User: The target is a helix-turn-helix domain-containing protein from Pseudomonadota.

Target sequence: VRNRRLVPREPCPAAGNSLDDAERAALLAALDGQRWHVSRVAEQLGISRNTLYRKLRRHGLVRGQA

Starting minibinder sequence: SPPSEEENEILAAQIMADIKSLIKKIEALPGSGSAKARRAIAKGRALINDPGPKSARFVMRLLDSIEDLMEVHSELKAAAAAS

In silico complex, binder last:
């Protein structure tokens, strides 16, 4: 009886946008460091608050659902 | 820590303050009576006055609203600068 399975669970190698993942991680770190005060995060990152809001929407950086 | 609640409240409060400020800036510009501007302002005001919980869905609605307001503000500022 053949009981061994050697099947990769991931369907393909990571071909994603690693710069986009790095930006998401940097945004989260800055948000946590500034306790989610967006004016301070924007200043730290050297971007406008408007740009930060667009990035938050793009990356879905809100906690939870419901 | 509890999922979403504290961070959503902090974020919502800041977005709502920026929506209020942006509405004031838009209303000070020529062309703020346009249908597009009035719709964006009405949407923002409705969200600010919503007594519901600061859910993730609510925060995403705030982000959508401030995006609309930012677009209107940019268009009106560009039109004013061109005059």
């Amino acid at each position: 009886v053949r009981n061994r399975r050697l099947v990769p669970r991931e369907p393909c190698p990571a071909a994603g946008n690693s710069l986009d993942d790095a930006e998401r991680a940097a945004l989260l770190a800055a948000l946590d460091g500034q306790r989610w005060h967006v004016s301070r995060v924007a200043e730290q990152l050297g971007i406008s608050r408007n740009t930060l809001y667009r990035k938050l929407r793009r990356h879905g950086l809100v906690r939870g659902q419901a | 820590s509890p999922p979403s609640e504290e961070e959503n409240e902090i974020l919502a409060a800041q977005i709502m303050a920026d929506i209020k400020s942006l509405i004031k800036k838009i209303e000070a510009l020529p062309g703020s009576g346009s249908a597009k501007a009035r719709r964006a302002i009405a949407k923002g005001r409705a969200l600010i006055n919503d007594p519901g919980p600061k859910s993730a869905r609510f925060v995403m609605r705030l982000l959508d609203s401030i995006e609309d307001l930012m677009e209107v503000h940019s268009e009106l500022k560009a039109a004013a600068a061109a005059s």

All structures and binding outcomes here come from computation, not measurement.

The first step changes binder aspartate 18 to valine. What happens?

Reply: Asp18, in helix 1, forms a salt bridge with target Arg49 and both hydrogen-bonds to and rests against target Tyr53. The variant is predicted to bind far worse, so the starting design remains the baseline. No reliable pose emerges, plausibly because valine can supply neither the charge nor the hydrogen bond.

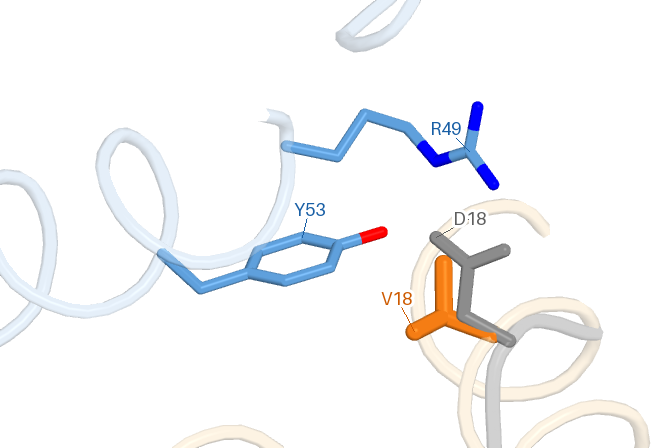
Aspartate 18 to valine, overlaid on the earlier pose, with the old side chain gray, the new one orange, and target Arg49 and Tyr53 blue. Dashes in these pictures mark polar contacts in a single prediction; a bond that most other predictions lack is treated as absent in the text.

User: What about serine 55 to valine together with leucine 63 to tryptophan?

Reply: Binder Ser55 is a loop residue without a lasting target contact, while Leu63, in helix 3, lies against target Tyr53, Leu56 and Arg57. Predicted affinity decreases, and the pair is dropped. The binder's placement becomes uncertain. Tryptophan may be too bulky, but the two effects cannot be separated.

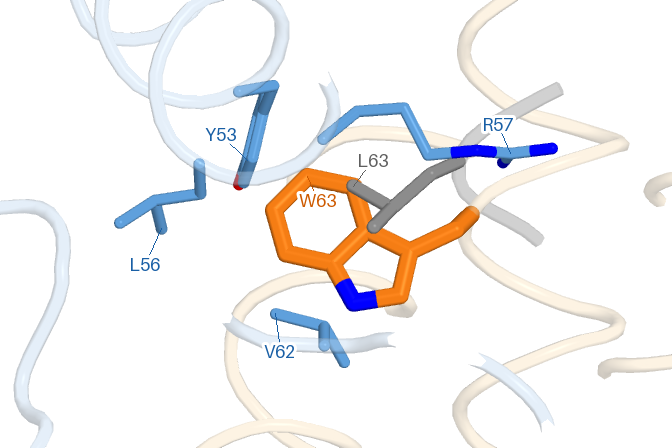
Leucine 63 to tryptophan, beside target Tyr53, Leu56, Arg57 and Val62.

User: And serine 4 to glutamate with glutamate 67 to valine?

Reply: Ser4, in helix 1, touches target Arg63, and Glu67, in helix 3, only grazes target Arg57. This design is expected to be a stronger binder and becomes the baseline. Glu4 keeps the Arg63 contact, while Val67 settles against target Arg54 and Arg57. Arginine has a hydrocarbon stem beneath its charged tip, which may suit a small nonpolar neighbor.

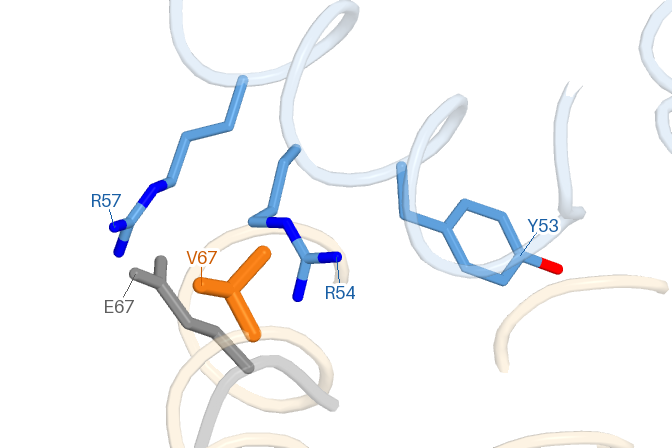
Glutamate 67 to valine, with target Tyr53, Arg54 and Arg57.

User: What does reverting glutamate 4 to serine do?

Reply: Glu4 rests on target Arg63. The reversal is predicted to be neutral, so Glu4 stays. Serine only brushes that arginine, yet the design fares about as well, which points to Val67 as the source of the previous gain.

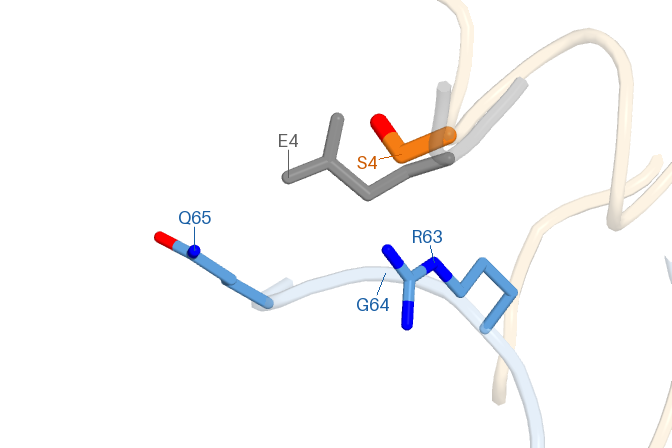
Glutamate 4 to serine, near target Arg63, Gly64 and Gln65.

User: How does isoleucine 10 to threonine fare?

Reply: In the baseline, Ile10 of helix 1 leans on target His37. Predicted affinity is essentially unchanged, and isoleucine is retained. Threonine reaches the same histidine, suggesting that a smaller, more polar side chain can serve here.

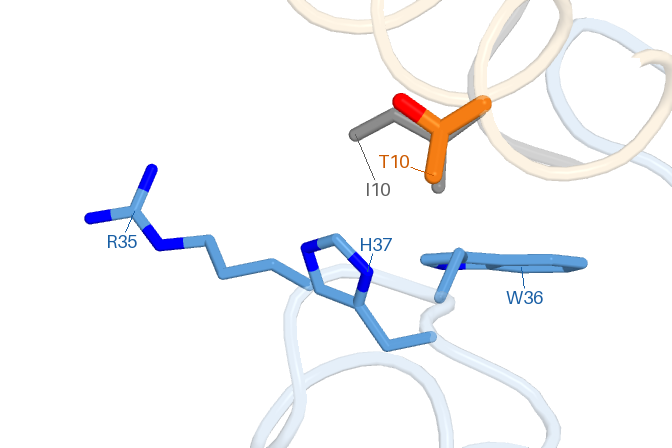
Isoleucine 10 to threonine, alongside target Arg35, Trp36 and His37.

User: The next step is glutamate 7 to asparagine. What follows?

Reply: Glu7, in helix 1, contacts target Trp36 and Arg63. The replacement is predicted to be beneficial and joins the baseline. Asn7 keeps only the Trp36 contact, so the gain may come from removing a negative charge instead of adding packing.

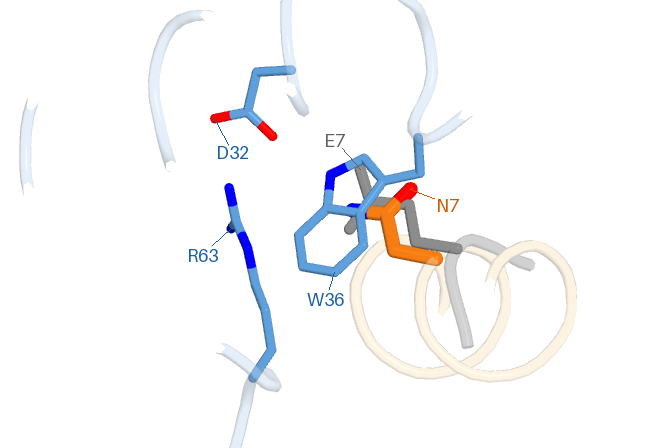
Glutamate 7 to asparagine, with target Asp32, Trp36 and Arg63.

User: What about binder leucine 63 to phenylalanine?

Reply: Leu63 nestles among target Tyr53, Leu56 and Arg57. The variant is expected to be a much weaker binder, so leucine stays. Phenylalanine touches the same three residues; elsewhere, binder Ile10 loses target Trp36 and binder Asn7 gains target Arg63. These contacts hardly explain so large a drop, though a rigid ring may fit less comfortably than leucine.

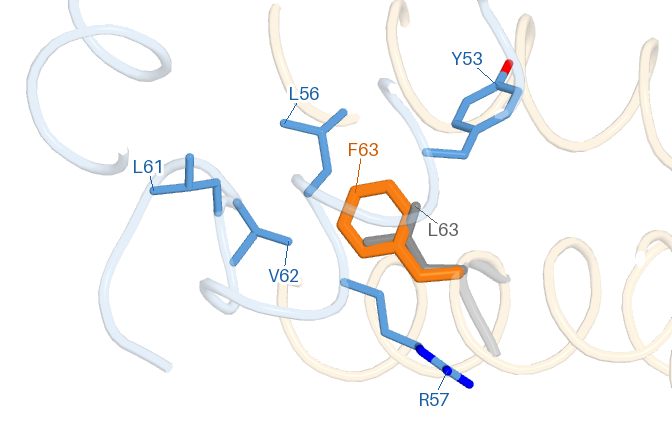
Leucine 63 to phenylalanine, among target Tyr53, Leu56, Arg57, Leu61 and Val62.

User: And isoleucine 15 to methionine combined with leucine 63 to arginine?

Reply: Ile15, in helix 1, touches target Tyr53, which binder Leu63 also contacts along with target Leu56 and Arg57. Predicted affinity decreases sharply, and neither replacement is kept. There is no dependable pose. Arginine would bring positive charge into a packed site beside target Arg57, but methionine may share the blame.

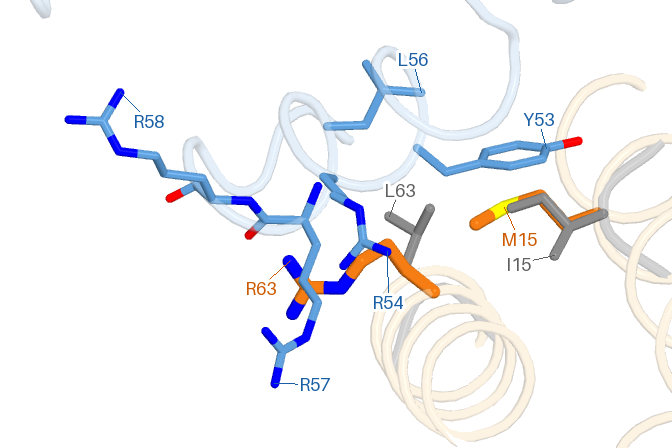
Leucine 63 to arginine and isoleucine 15 to methionine, overlaid on the earlier pose near target Tyr53, Leu56 and Arg57.

User: What does leucine 63 to glutamate do?

Reply: The leucine's partners are again target Tyr53, Leu56 and Arg57. This variant is inferior by the score and is set aside. Glu63 holds Leu56 and Arg57 but loses Tyr53, while binder Ile10 and Met60 lose target Trp36 and Gly60, respectively. A charge complementary to Arg57 apparently cannot make up for leucine's nonpolar fit.

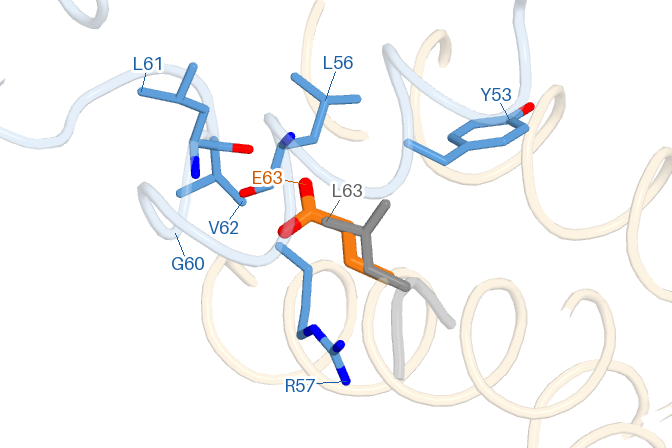
Leucine 63 to glutamate, with target residues including Tyr53, Leu56 and Arg57.

User: How about aspartate 18 to tyrosine?

Reply: Asp18 sits against target Arg49 and Tyr53, pairing with the first by charge and hydrogen-bonding to the second. The replacement is predicted to be strongly deleterious, leaving the baseline as it is. The binder cannot be placed with confidence. Tyrosine can hydrogen-bond, but it is uncharged and probably too long to reproduce this arrangement.

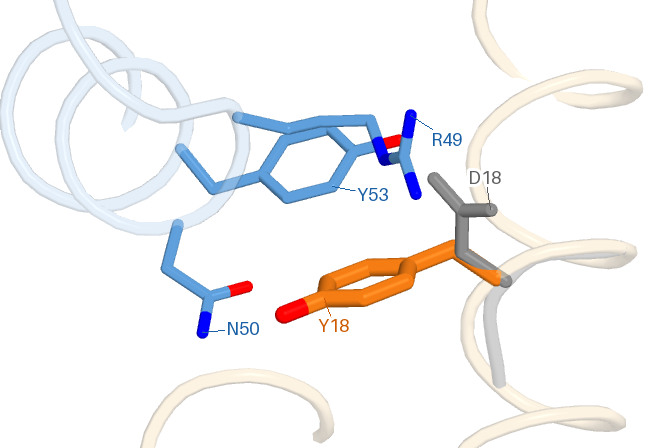
Aspartate 18 to tyrosine, overlaid on the earlier pose beside target Arg49, Asn50 and Tyr53.

User: And aspartate 18 to tryptophan?

Reply: The aspartate has those same links to target Arg49 and Tyr53. This design is predicted to bind far worse and is discarded. The binder adopts a different pose, with Trp18 against target Pro11 and Ala22. Together with valine and tyrosine, this suggests that the short acidic side chain anchors the original arrangement.

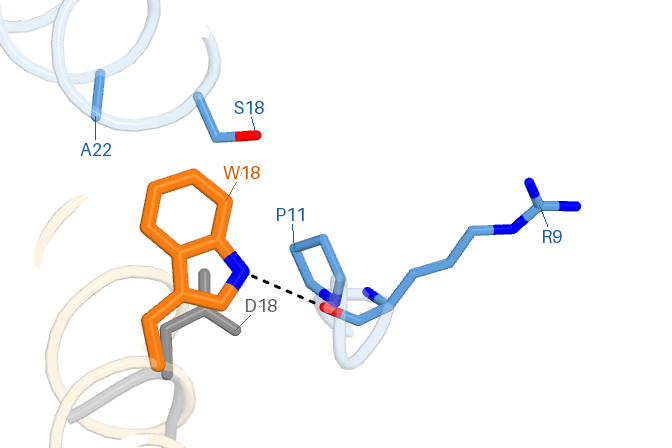
Aspartate 18 to tryptophan, with the old binder overlaid on the new pose near target Arg9, Pro11, Ser18 and Ala22.

User: What comes of glutamate 71 to aspartate?

Reply: Glu71, in helix 3, has no consistent partner on the target. Predicted affinity increases, and Asp71 is carried forward. It forms a salt bridge with target Arg54, perhaps because the shorter side chain positions the same charge more suitably. Elsewhere, binder Leu11 gains target Leu56, binder Ala56 shifts from target Val62 to Arg63, and binder Glu4 loses that arginine.

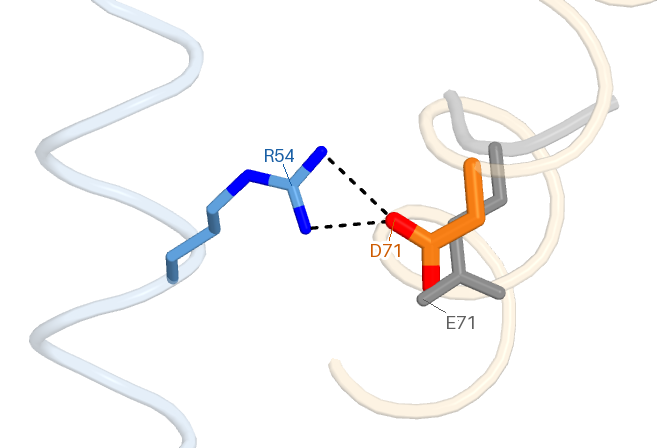
Glutamate 71 to aspartate, next to target Arg54.

User: What about proline 3 to glutamate?

Reply: Pro3, at the start of helix 1, makes no persistent target contact. The variant is expected to be a weaker binder, so proline remains. Glu3 finds no partner either, although contacts elsewhere rearrange, including the loss of binder Leu11's contact with target Leu56. The cause is unclear; proline may help shape the beginning of the helix.

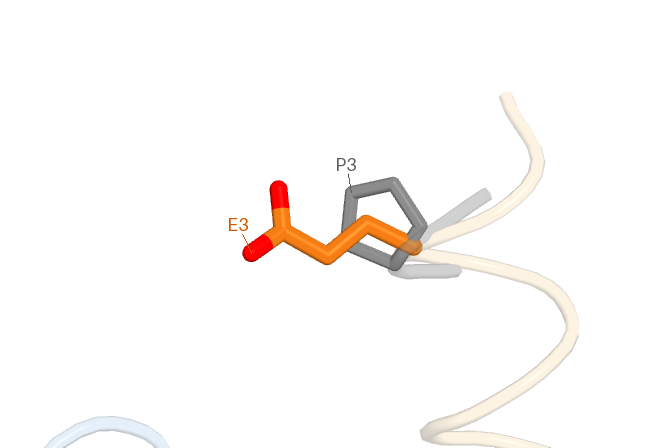
Proline 3 to glutamate, with no target residue near enough to be drawn.

User: How does isoleucine 15 to tryptophan turn out?

Reply: Ile15 lies against target Tyr53. The result is far inferior by the score and is not kept. Trp15 touches target Val38, Tyr53 and Leu56 and hydrogen-bonds to Tyr53. However, binder Asn7 and Ile10 lose target Trp36, and binder Leu11 loses target Leu56. The large ring may win its local contacts by levering helix 1 away.

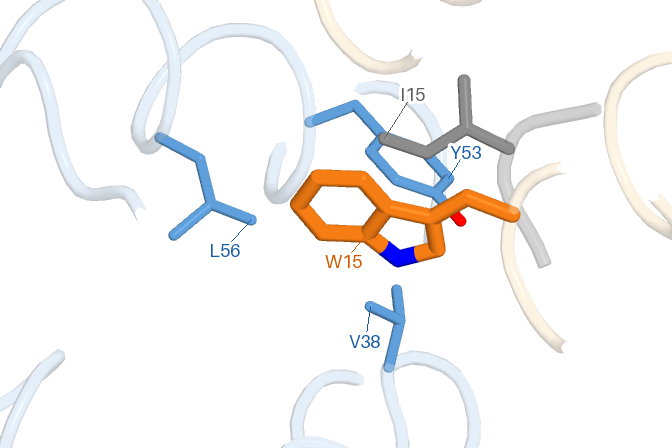
Isoleucine 15 to tryptophan, with target Val38, Tyr53 and Leu56.

User: What happens on reverting asparagine 7 to glutamate?

Reply: Asn7 rests on target Trp36. The reversal is predicted to be deleterious, so Asn7 stays. Glu7 touches Trp36 and makes a salt bridge with target Arg63, but it also lies close to target Asp32. Repulsion between the two acids may outweigh the bridge, consistent with the earlier gain from removing this charge.

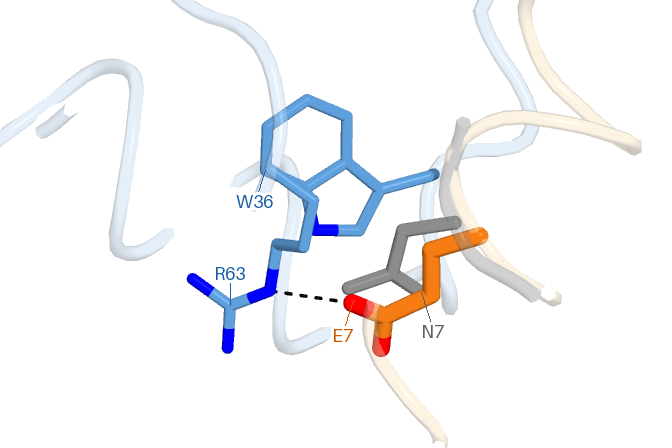
Asparagine 7 to glutamate, beside target Trp36 and Arg63.

User: And methionine 70 to glutamate?

Reply: Met70, in helix 3, contacts target Asn50 and Arg54. The variant is predicted to bind about as well, and the baseline is unchanged. Glu70 retains only Asn50, so methionine's packing against Arg54 seems dispensable.

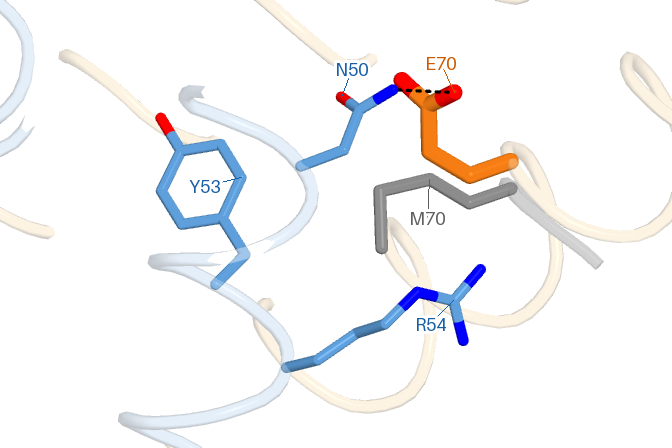
Methionine 70 to glutamate, near target Asn50, Tyr53 and Arg54.

User: What does asparagine 8 to histidine do?

Reply: Asn8, in helix 1, makes only glancing contact with target Val62. The new design is superior by the score and becomes the baseline. His8 lies against both target Trp36 and Val62, and its ring probably covers this nonpolar patch more fully. Binder Ala56 also returns from target Arg63 to Val62, while binder Leu11 loses target Leu56.

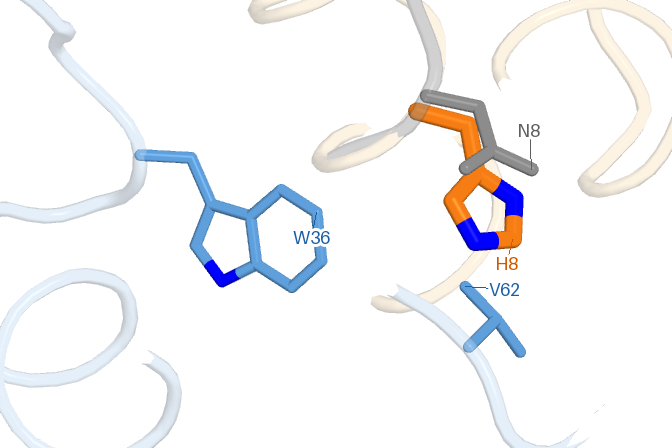
Asparagine 8 to histidine, with target Trp36 and Val62.

User: How about asparagine 7 to isoleucine plus aspartate 64 to tryptophan?

Reply: Asn7 touches target Trp36, and Asp64, in helix 3, forms a salt bridge with target Arg57. The pair is predicted to be neutral and is not adopted. Ile7 contacts target Trp36 and Arg63, Trp64 trades the bridge for packing against Arg57, and binder Glu6 gains a bridge to target Arg35. Both replacements may be harmless, or their effects may cancel.

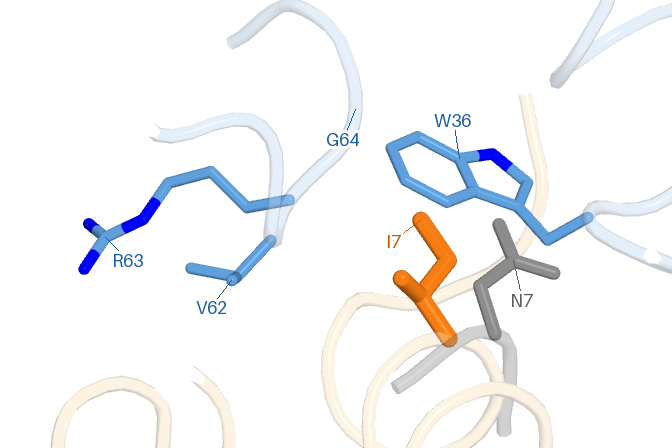
Asparagine 7 to isoleucine, near target Trp36, Val62, Arg63 and Gly64.

User: And isoleucine 10 to threonine with proline 51 to aspartate?

Reply: Ile10 now leans on target Trp36, while Pro51, in a binder loop, has no stable target contact. Predicted affinity holds about level, so neither is taken up. Thr10 keeps Trp36 and Asp51 gains no partner, again suggesting that position 10 tolerates threonine.

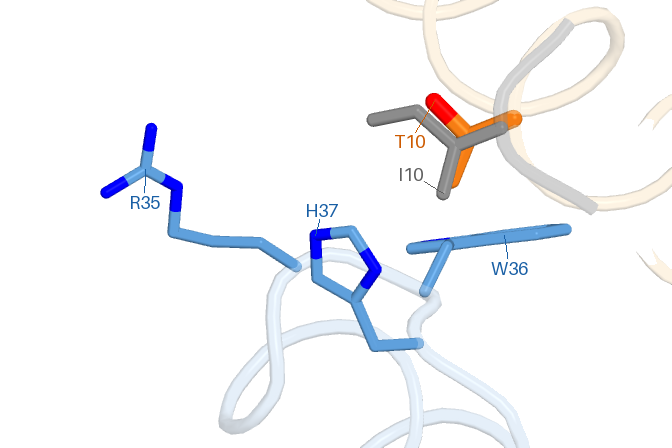
Isoleucine 10 to threonine, with target Arg35, Trp36 and His37.

User: Which design is best overall?

Reply: It is the baseline carrying serine 4 to glutamate, glutamate 7 to asparagine, asparagine 8 to histidine, glutamate 67 to valine and glutamate 71 to aspartate. It is predicted to bind far better than the start, with a confidently modelled interface.

Final sequence: SPPEEENHEILAAQIMADIKSLIKKIEALPGSGSAKARRAIAKGRALINDPGPKSARFVMRLLDSIVDLMDVHSELKAAAAAS

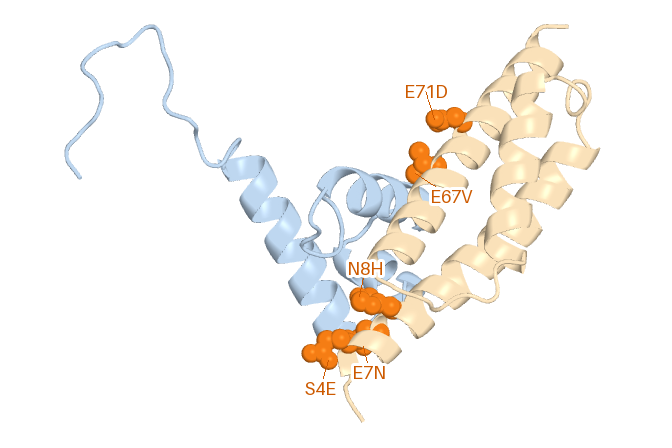
The whole final complex, with the target pale blue, the binder pale orange and side chains that differ from the start as orange spheres.

User: What does this target want from a binder?

Reply: The predictions favor two helices gathered around target Tyr53. Binder Asp18 supplies a short acid for target Arg49 and Tyr53, while binder Ile15 and Leu63 provide medium-sized aliphatic packing. Binder Leu11 on target Trp36, Ile66 on target Tyr53, and Gln14, which hydrogen-bonds to the target backbone at Trp36 and Val38, also line the interface, though no step tests them.

In helix 1, the predictions prefer an uncharged residue such as asparagine at position 7, and histidine at 8 against target Trp36 and Val62. In helix 3, they favor valine at 67 against target Arg54 and Arg57, and aspartate at 71 to pair with Arg54. Binder positions 4, 10 and 70 tolerate the alternatives tried.

They argue against giving up binder Asp18, placing aromatic or charged side chains at 63, putting tryptophan at 15, or using glutamate at 3 or 7. Extra contacts alone do not ensure higher predicted affinity: a side chain's size and charge also appear to need to suit its neighbors.